The target is the TfoX N-terminal domain-containing protein from Leifsonia.

Target sequence: MLTVRERFDDIVAAFVGLPGVTPPIAAGPRRFGSDAVRVNGSVFCMISSGERFVVKLPAQRVDELIAASTGEPFRAGRKSPMRQWLVVTDTAPGIWEALAQEAYEFTAGERG

Starting antibody Fv, with each chain numbered sequentially: VH: EVTLKESGPALVKPTQTLTLTCTFSGFSLSTPHTGVGWIRQPPGKALEWLANIWYNDKIYYNPSLKNRLTISKDTSKNQVVLTMTNMDPVDTATYYCARANNGLLIVWGQGTMVTVSS VL: DIQMTQSPSSLSASVGDRVTITCLASEDINGYLAWYQQKPGKAPKLLIYAGAQLKSGVPSRFSGSGSGTDYTLTISSLQPEDFATYYCQQGNRSSSTFGGGTKVEIK

Folding the sequences together gives this model.
Amino acid sequence: MLTVRERFDDIVAAFVGLPGVTPPIAAGPRRFGSDAVRVNGSVFCMISSGERFVVKLPAQRVDELIAASTGEPFRAGRKSPMRQWLVVTDTAPGIWEALAQEAYEFTAGERG
Amino acid sequence: EVTLKESGPALVKPTQTLTLTCTFSGFSLSTPHTGVGWIRQPPGKALEWLANIWYNDKIYYNPSLKNRLTISKDTSKNQVVLTMTNMDPVDTATYYCARANNGLLIVWGQGTMVTVSS
Amino acid sequence: DIQMTQSPSSLSASVGDRVTITCLASEDINGYLAWYQQKPGKAPKLLIYAGAQLKSGVPSRFSGSGSGTDYTLTISSLQPEDFATYYCQQGNRSSSTFGGGTKVEIK
């Protein structure tokens, strides 16, 4: 089974080169935000502290995925969950890629 | 784990058509932004890209070879086929297939050596 | 079509040396450059993508830098297992171009 970092590498490779996509911060000391992929400056997926894969999705979609046991609320140290963020807990092959695609489309089309 | 393997003839005569098959596992060509590329390397020489085929059926060829190349896929069999016509001794090379993501060749097959000789 | 000029074509260095390989693109490739390592008789292996992103499992002595048309691969302290030929590559979905390669020989 691939590590979280290895799976994230594959996701970065799939999206780097698409319009507006910015890879994670280059090598050097690991820092907050070093493990995020952005489209037009906005994060759409990342590895959080604690080595968990996190995606940005519409709030209703996040609720659906939590109800389906595909993920958990993302809190980022807050008391209440961030409504548009999902910790992906499902490890099945292809799930991270599919959710990253949804997150990319959502974030790239913020007005859509 | 992602693996790719090239298969086809080791020896081809000049003017014949070469057909190579890439059989892969651990990914699907239905996955967005994923493709398979073909690259060759003559003995002792540099890598040369030949063609890419993508999840959305888009196909691209090296312009210098486009009239000799045809690439196709069978997503249900996890196979990609490359055909190269009118083979010549200068086409002697190791031929690789590789999983491609947006132009990156992230996992390569072991390669298959093709000799073009009378 | 984008052409990639890689230099030097070969070099010799000692274990522990800092090694620098350069790649010049004929036009701005906006950071979309990869570096591959190929050992004799083996398929190439991706080291660095998007100019500076280190592939998981690649030793930290490898680094990439550059922008626009000029890109560099650096090995900060050469090891015996780094004997190989290195290729730069620019590419997108519709085309791909490799540099001519740099053979690194260990003294």
């Amino acid at each position: 089974m691939l590590t979280v970092r290895e799976r994230f590498d594959d996701i970065v490779a799939a999206f780097v080169g698409l319009p507006g996509v910015t890879p994670p911060i280059a090598a050097g000391p690991r820092r907050f935000g070093s493990d995020a992929v952005r489209v037009n400056g906005s994060v759409f997926c990342m590895i959080s502290s604690g080595e968990r894969f996190v995606v940005k999705l519409p709030a209703q979609r996040v609720d659906e995925l939590i109800a389906a046991s595909t993920g958990e609320p993302f809190r980022a140290g807050r008391k209440s969950p961030m409504r548009q963020w999902l910790v992906v807990t499902d490890t099945a092959p292809g799930i991270w890629e599919a959710l990253a695609q949804e997150a990319y489309e959502f974030t790239a089309g913020e007005r859509g | 784990e992602v693996t790719l393997k090239e298969s086809g003839p080791a020896l081809v005569k000049p003017t014949q058509t070469l057909t190579l098959t890439c059989t892969f596992s651990g990914f699907s060509l239905s996955t967005p932004h994923t493709g398979v590329g073909w690259i060759r390397q003559p003995p002792g020489k540099a890598l040369e890209w030949l063609a890419n085929i993508w999840y959305n059926d888009k196909i691209y060829y090296n312009p210098s070879l486009k009239n000799r190349l045809t690439i196709s896929k069978d997503t249900s069999k996890n196979q990609v086929v490359l055909t190269m016509t009118n083979m010549d001794p200068v086409d002697t090379a190791t031929y690789y297939c590789a999983r491609a993501n947006n132009g990156l060749l992230i996992v390569w097959g072991q390669g298959t050596m093709v000799t073009v000789s009378s | 079509d984008i052409q990639m000029t890689q230099s030097p074509s070969s070099l010799s260095a000692s274990v522990g040396d800092r090694v620098t390989i350069t790649c010049l693109a004929s036009e701005d490739i906006n950071g979309y450059l990869a570096w591959y390592q190929q050992k004799p008789g083996k398929a190439p292996k991706l080291l660095i993508y998007a100019g500076a992103q280190l592939k998981s499992g690649v030793p930290s002595r490898f680094s990439g830098s550059g922008s626009g048309t000029d890109y560099t691969l650096t090995i900060s302290s050469l090891q015996p297992e780094d004997f190989a030929t290195y290729y730069c590559q620019q590419g997108n979905r519709s085309s791909s171009t490799f540099g001519g390669g740099t053979k690194v020989e260990i003294k």

All structures and binding effects described here are computed predictions, not measurements.

Heavy P32, in CDR-H1, rests against target Q101. Is heavy P32S expected to reduce binding?

Prediction: Yes, it reduces it. The variant cannot be placed reliably, but serine may offer too little nonpolar surface. The starting antibody remains the template, the best design so far, on which the next is built.

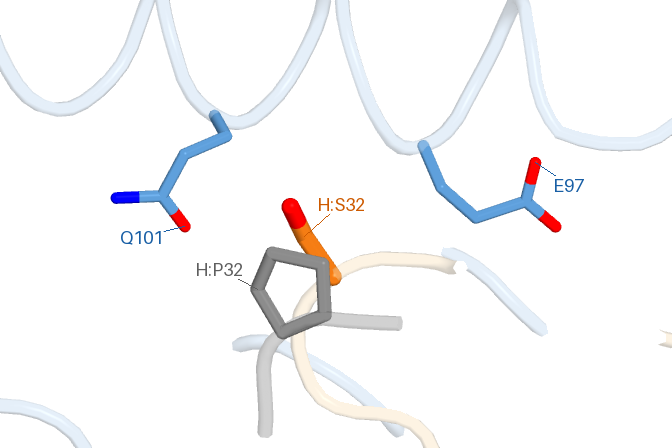
Heavy P32S beside target E97 and Q101, with the old side chain gray, the new one orange and target residues blue. The close-ups each come from a single predicted structure, whose polar contacts are dashed; the text counts only contacts that most of the models share.

Heavy N102, in CDR-H3, hydrogen-bonds to the backbone of target A14, while light S56, in CDR-L2, bonds to target D9 through its backbone and side chain. What does heavy N102Q + light S56F do to modelled affinity?

Prediction: It lowers it, and the pose is uncertain. Glutamine may overreach, and phenylalanine has no hydroxyl for the aspartate, so either could be responsible.

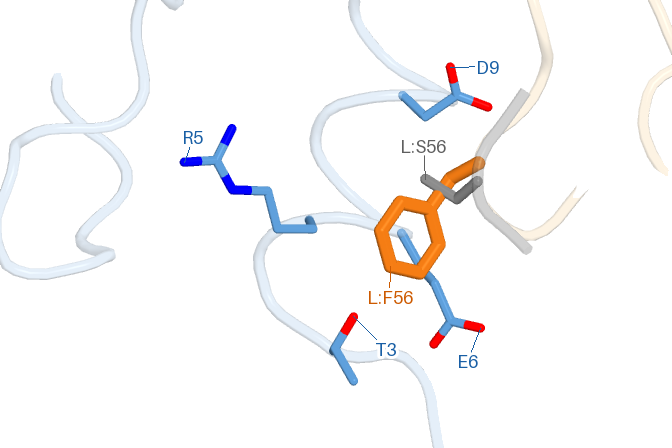
Light S56F with target T3, R5, E6 and D9.

In CDR-L2, light A52 grazes target A26 and A27, and light Q53 lies against target P23 while hydrogen-bonding to the P24 backbone. Is light A52V + Q53F predicted to harm binding?

Prediction: Yes, it is likely harmful. No dependable pose emerges. Phenylalanine cannot supply glutamine's hydrogen bond, though the bulkier valine may also contribute.

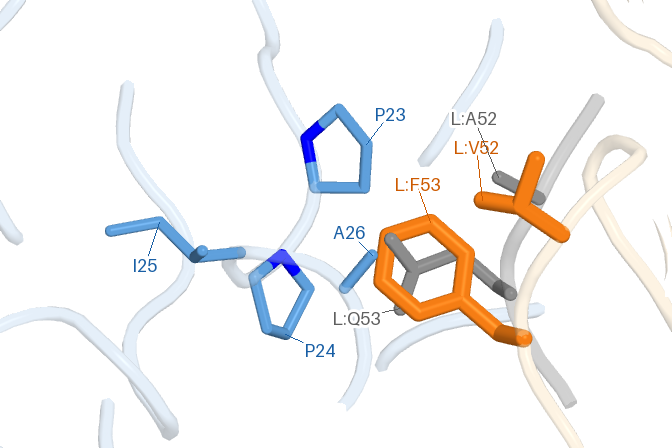
Light A52V + Q53F along target P23, P24, I25 and A26.

Heavy R99, in CDR-H3, forms a salt bridge with target D10. Would the heavy R99F variant be expected to lose grip?

Prediction: Yes, its grip would loosen. Its placement is unresolved, but an uncharged ring cannot pair with a carboxylate, which probably explains the loss.

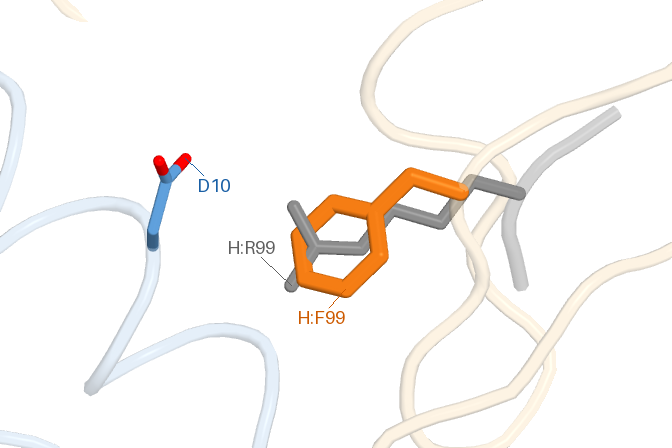
Heavy R99F near target D10.

Light K55, in CDR-L2, only brushes target D9. What happens to computed affinity when light K55E is introduced?

Prediction: Affinity falls. There is no trustworthy structure to inspect, but a negative charge near target D9 and D10 plausibly repels them. Charge can matter even where direct contact is slight.

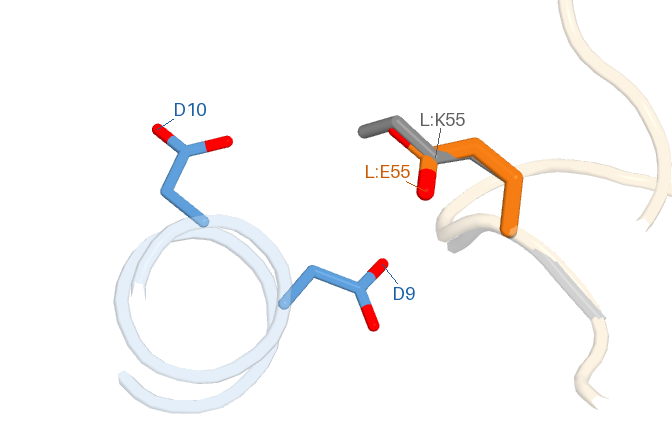
Light K55E laid onto the template's pose, near target D9 and D10.

Heavy P32 sits against target Q101, and light Y49, a framework residue, hydrogen-bonds to target D9 and touches V12. Does heavy P32I + light Y49F reduce predicted binding?

Prediction: No, it increases it greatly, and this design becomes the template. Heavy I32 reaches target E97 as well as Q101, while light F49 lies against target D9 and V12 without the hydrogen bond. Better nonpolar packing is a likely reason, though the substitutions' shares cannot be separated.

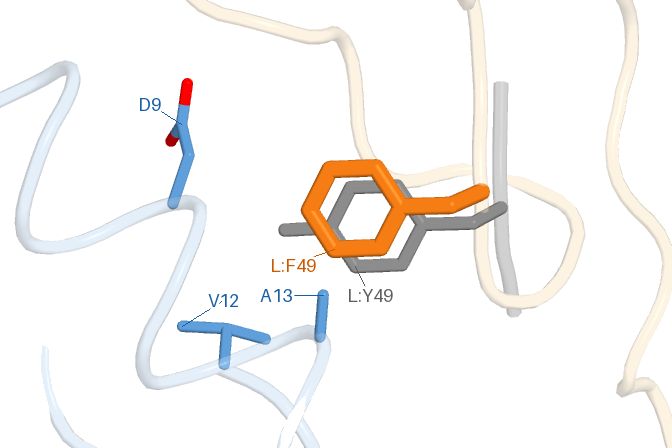
Light Y49F against target D9, V12 and A13.

In this template, heavy N102 touches target A14 and bonds to its backbone. Light S56 meets target R5 and E6 and bonds to D9. What does heavy N102M + light S56Q do to predicted affinity?

Prediction: It lowers it sharply. Heavy M102 spreads over target A14, G17 and L18 but loses the hydrogen bond. Light Q56 keeps its packing and backbone bond, but not the side-chain bond to target D9. Extra surface apparently fails to replace these short polar links.

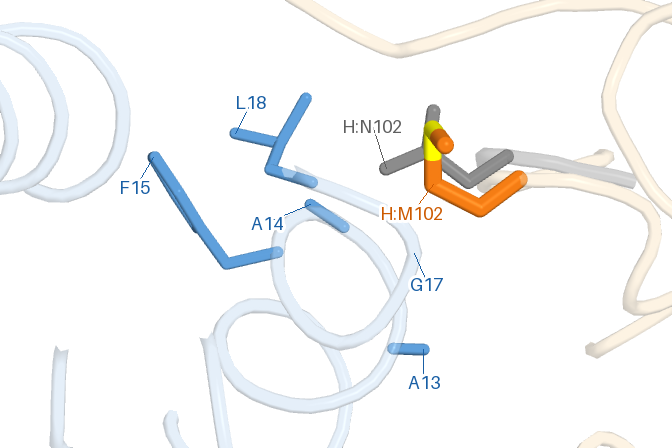
Heavy N102M among target A13, A14, F15, G17 and L18.

Heavy H33, in CDR-H1, nestles against target A14, F15 and L18 and hydrogen-bonds to Q101. Light Q53 contacts target P23 and P24, bonding to the latter's backbone. Is heavy H33Y + light Q53V expected to be harmful to binding?

Prediction: Yes, likely very harmful. Heavy Y33 preserves histidine's contacts, and heavy R99 adds packing against target D10, but light V53 retains only target P23. Losing target P24 is the visible cost, although the larger tyrosine may also fit less well.

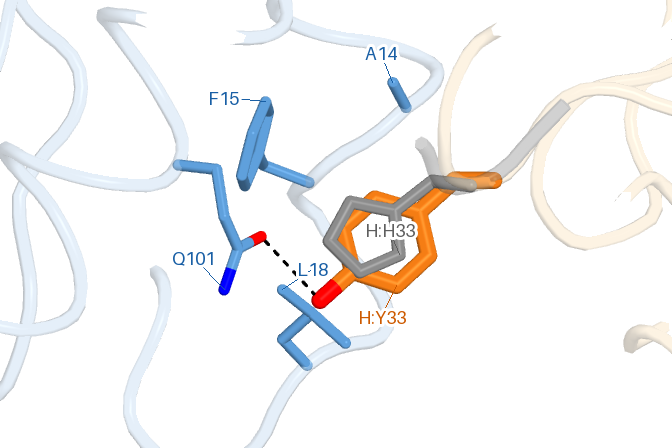
Heavy H33Y with target A14, F15, L18 and Q101.

Heavy R99 now forms salt bridges with both target D10 and E97. Would heavy R99T loosen the modelled grip?

Prediction: Yes, considerably. The variant finds no convincing pose. Threonine and phenylalanine differ widely in shape yet both fare worse here, suggesting that this acidic spot favors arginine's reach and positive charge.

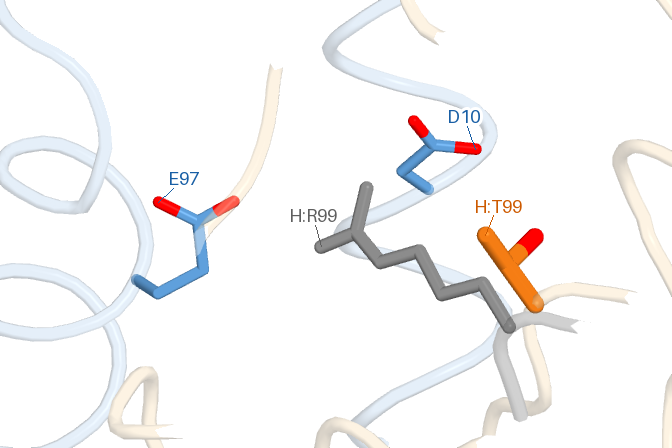
Heavy R99T near target D10 and E97.

Light F49 covers target D9 and V12, while light Q53 touches target P23 and bonds to the P24 backbone. What happens to predicted affinity with light F49Y + Q53Y?

Prediction: Affinity falls. Light Y53 stretches along target P23 through A26 without the hydrogen bond, and light Y49 touches only target V12. Heavy N102 gains a bond to the target V16 backbone, while heavy N101 loses its bond to the target D10 backbone. The gains seem not to cover the losses.

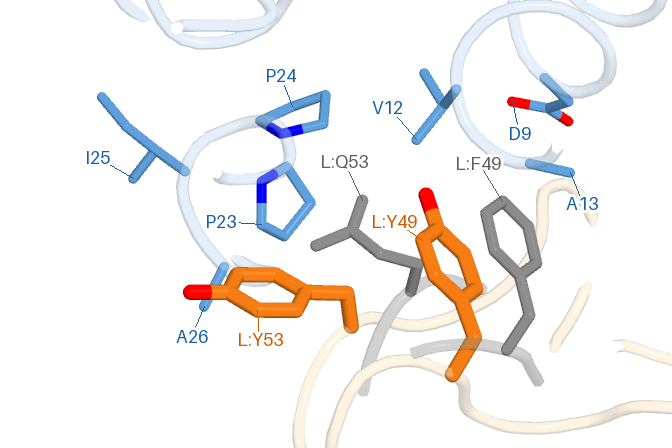
Light F49Y + Q53Y with target D9, V12, A13 and P23 through A26.

Heavy T31, in CDR-H1, leans on target E97, and heavy N102 bonds to the backbone of target A14. Does heavy T31N + N102V reduce computed binding?

Prediction: Yes, it reduces it severely, leaving the pose in doubt. Valine's side chain cannot hydrogen-bond, which fits a need for asparagine at heavy 102, but heavy T31N may share the blame.

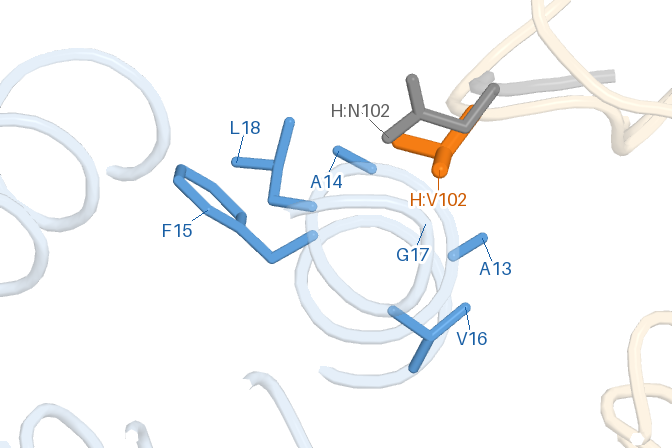
Heavy N102V laid onto the template's pose, beside target A13 through L18.

Heavy I106, in CDR-H3, sits against target D10. What does heavy I106M do to modelled affinity?

Prediction: It raises it, and the substitution joins the template. Heavy M106 contacts target A13 instead, and light F49 also gains contact with that alanine. The flexible, unbranched methionine probably settles better against this nonpolar patch of helix.

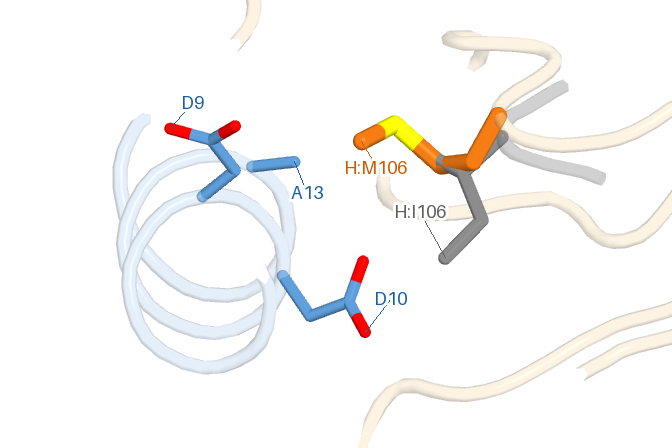
Heavy I106M with target D9, D10 and A13.

In CDR-L1, light G31 has no lasting contact, while light Y32 lies on target V16 and G17 and bonds to the V16 backbone. Is light G31Y + Y32R predicted to harm binding?

Prediction: No, it is likely beneficial, and both substitutions enter the template. Light Y31 reaches target P23, and light R32 keeps only target G17. Heavy N102 shifts a hydrogen bond from the backbone of target A13 to that of V16 and settles against A14, while light A50 meets target V16. Heavy L104 leaves target A13, and light S56 loses a bond to the target R5 backbone. An aromatic ring against proline may help, but so may the wider rearrangement.

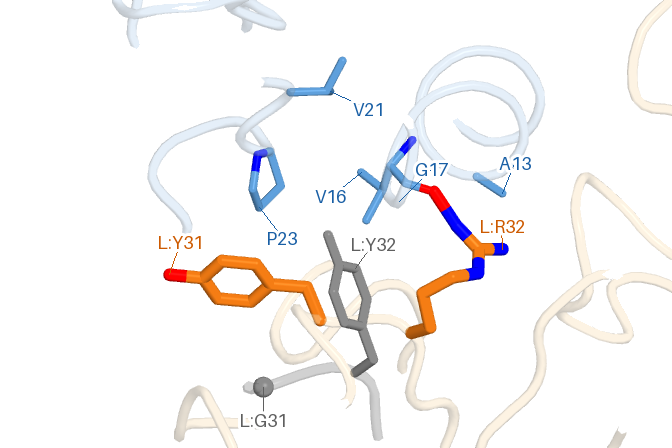
Light G31Y + Y32R with target A13, V16, G17, V21 and P23.

Light Y31 now rests on target P23, and light F49 on target D9, V12 and A13. Would the light Y31K + F49Y variant be expected to lose grip?

Prediction: Yes, its grip would loosen greatly. Light K31 makes no stable contact, light R32 leaves target G17, and heavy N102 loses its packing against target A14 and its bond to V16. This retreat from the target loop apparently outweighs gains that include a hydrogen bond from light Y49 to target D9 and a salt bridge from heavy R99 to target E97.

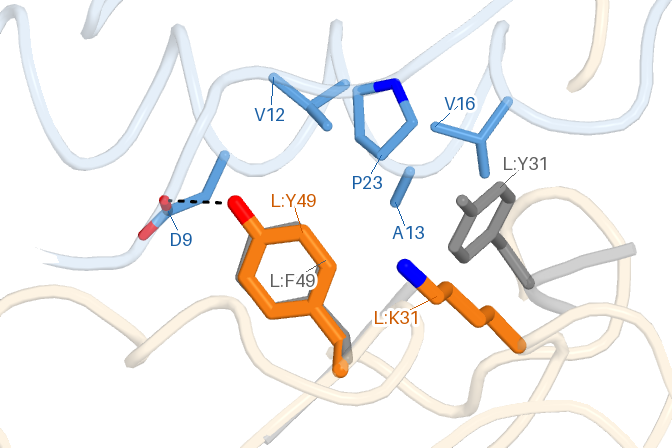
Light Y31K + F49Y with target D9, V12, A13, V16 and P23.

Take the same rings, light Y31 on target P23 and light F49 on target D9, V12 and A13. What happens to computed affinity with light Y31V + F49R?

Prediction: Affinity falls steeply. Light V31 does not hold target P23. Light R49 leaves target A13 and forms a salt bridge with D9, but light K55 loses its own, so the new pair may merely replace an existing one. Heavy N102 and light A50 also give up target V16, and fresh packing elsewhere seems not to compensate.

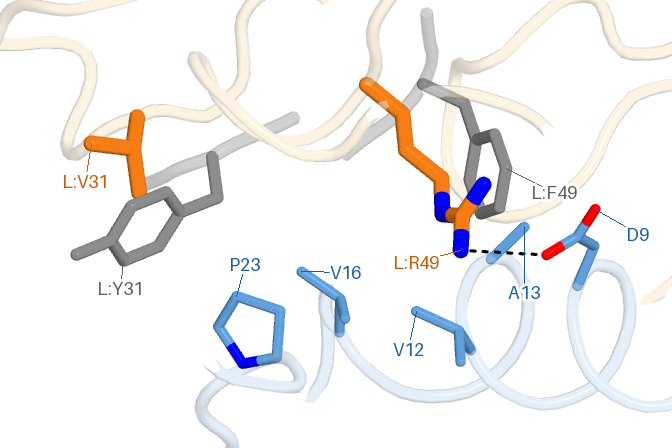
Light Y31V + F49R with target D9, V12, A13, V16 and P23.

Heavy I32 lies across target E97 and Q101, and light K55 forms a salt bridge with target D9. Does heavy I32L + light K55Y reduce predicted binding?

Prediction: Yes, it reduces it. Heavy L32 keeps the same partners, but light Y55 only skims target D9, and heavy N102 loses its bond to target V16. The missing charge pair is the likelier cause, though leucine's shape could also matter.

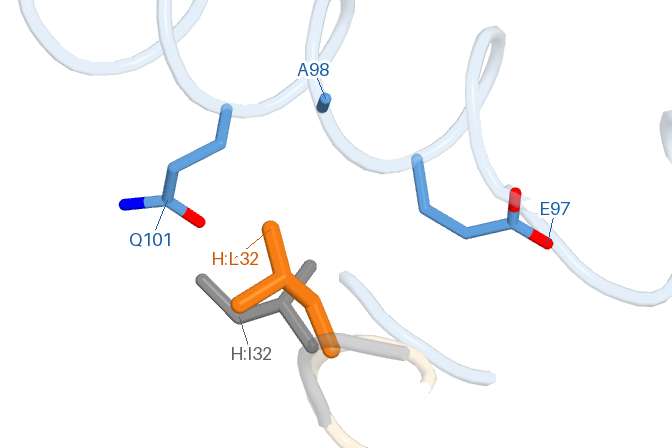
Heavy I32L beside target E97, A98 and Q101.

Heavy N101, in CDR-H3, bonds to the target D10 backbone and touches A13 and A14. Light F49 covers target D9, V12 and A13. What does heavy N101L + light F49Y do to modelled affinity?

Prediction: It lowers it. Heavy L101 touches the same residues without the hydrogen bond, while light Y49 keeps its packing and adds a bond to target D9. Covering a backbone polar group without a partner may be costly, and the new hydroxyl may not repay the cost of shedding water.

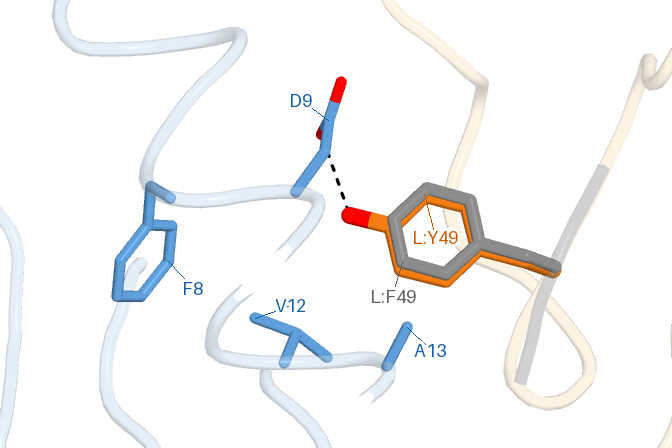
Light F49Y against target F8, D9, V12 and A13.

Light F49 sits on target D9, V12 and A13, and light Q53 touches target P24 and bonds to its backbone. On this template, is light F49Y + Q53Y expected to harm binding?

Prediction: Yes, likely very harmful. Light Y49 bonds to target D9, and light Y53 contacts target F8 and P24 and bonds to D35. However, the bond to the target P24 backbone disappears, as does heavy N102's to target V16. Those losses may matter, but the contacts do not fully explain so large a drop.

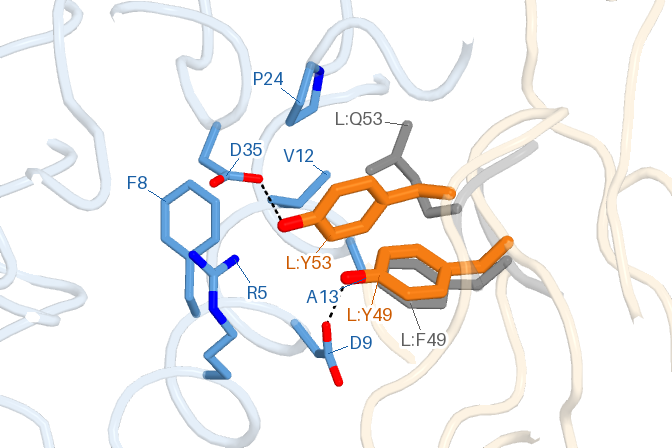
Light F49Y + Q53Y with target F8, D9, V12, P24 and D35.

The best design overall carries heavy P32I + I106M and light G31Y + Y32R + Y49F. It is predicted to bind far better than the starting antibody, and its interface is modelled with confidence.

Final sequence: VH: EVTLKESGPALVKPTQTLTLTCTFSGFSLSTIHTGVGWIRQPPGKALEWLANIWYNDKIYYNPSLKNRLTISKDTSKNQVVLTMTNMDPVDTATYYCARANNGLLMVWGQGTMVTVSS VL: DIQMTQSPSSLSASVGDRVTITCLASEDINYRLAWYQQKPGKAPKLLIFAGAQLKSGVPSRFSGSGSGTDYTLTISSLQPEDFATYYCQQGNRSSSTFGGGTKVEIK

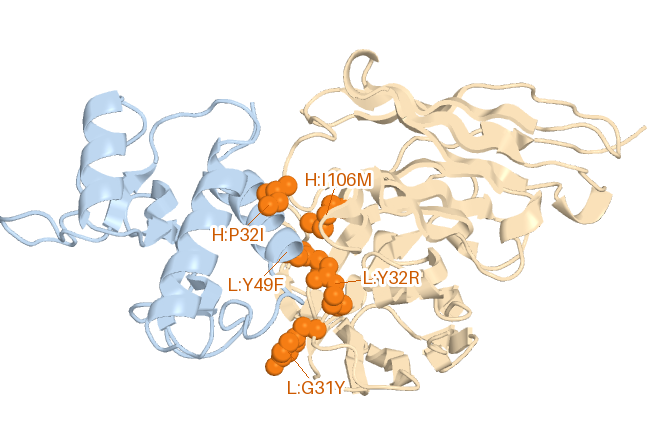
The whole final complex, with the target pale blue, the binder pale orange and the side chains that differ from the start as orange spheres.

So what does this target want from a binder? At its acidic patch, the predictions favor positive charge, with heavy R99 facing target D10 and light K55 facing target D9, supported by the small hydroxyl of light S56. Along its exposed backbone, they favor amides of suitable length: heavy N101 for target D10, heavy N102 for target A14 and V16, and light Q53 for target P24.

Around these polar anchors, the predictions favor close packing. Heavy M106 and light F49 cover the helix around target A13, heavy T31 and I32 meet the helix bearing target E97 and Q101, and light Y31 lays a ring on target P23. Heavy H33 fits against target A14, F15 and L18 while bonding to Q101. Among the retained substitutions, only heavy I106M is tested alone, so the others are supported as pairs.

The predictions argue against removing the positive charges, shrinking heavy 32 to serine, or giving up the ring at light 31. Designs that replace light F49 with tyrosine or arginine also fare worse, though always alongside another substitution. More broadly, they favor keeping hydrogen bonds to the target's backbone over trading them for larger side chains that touch more surface.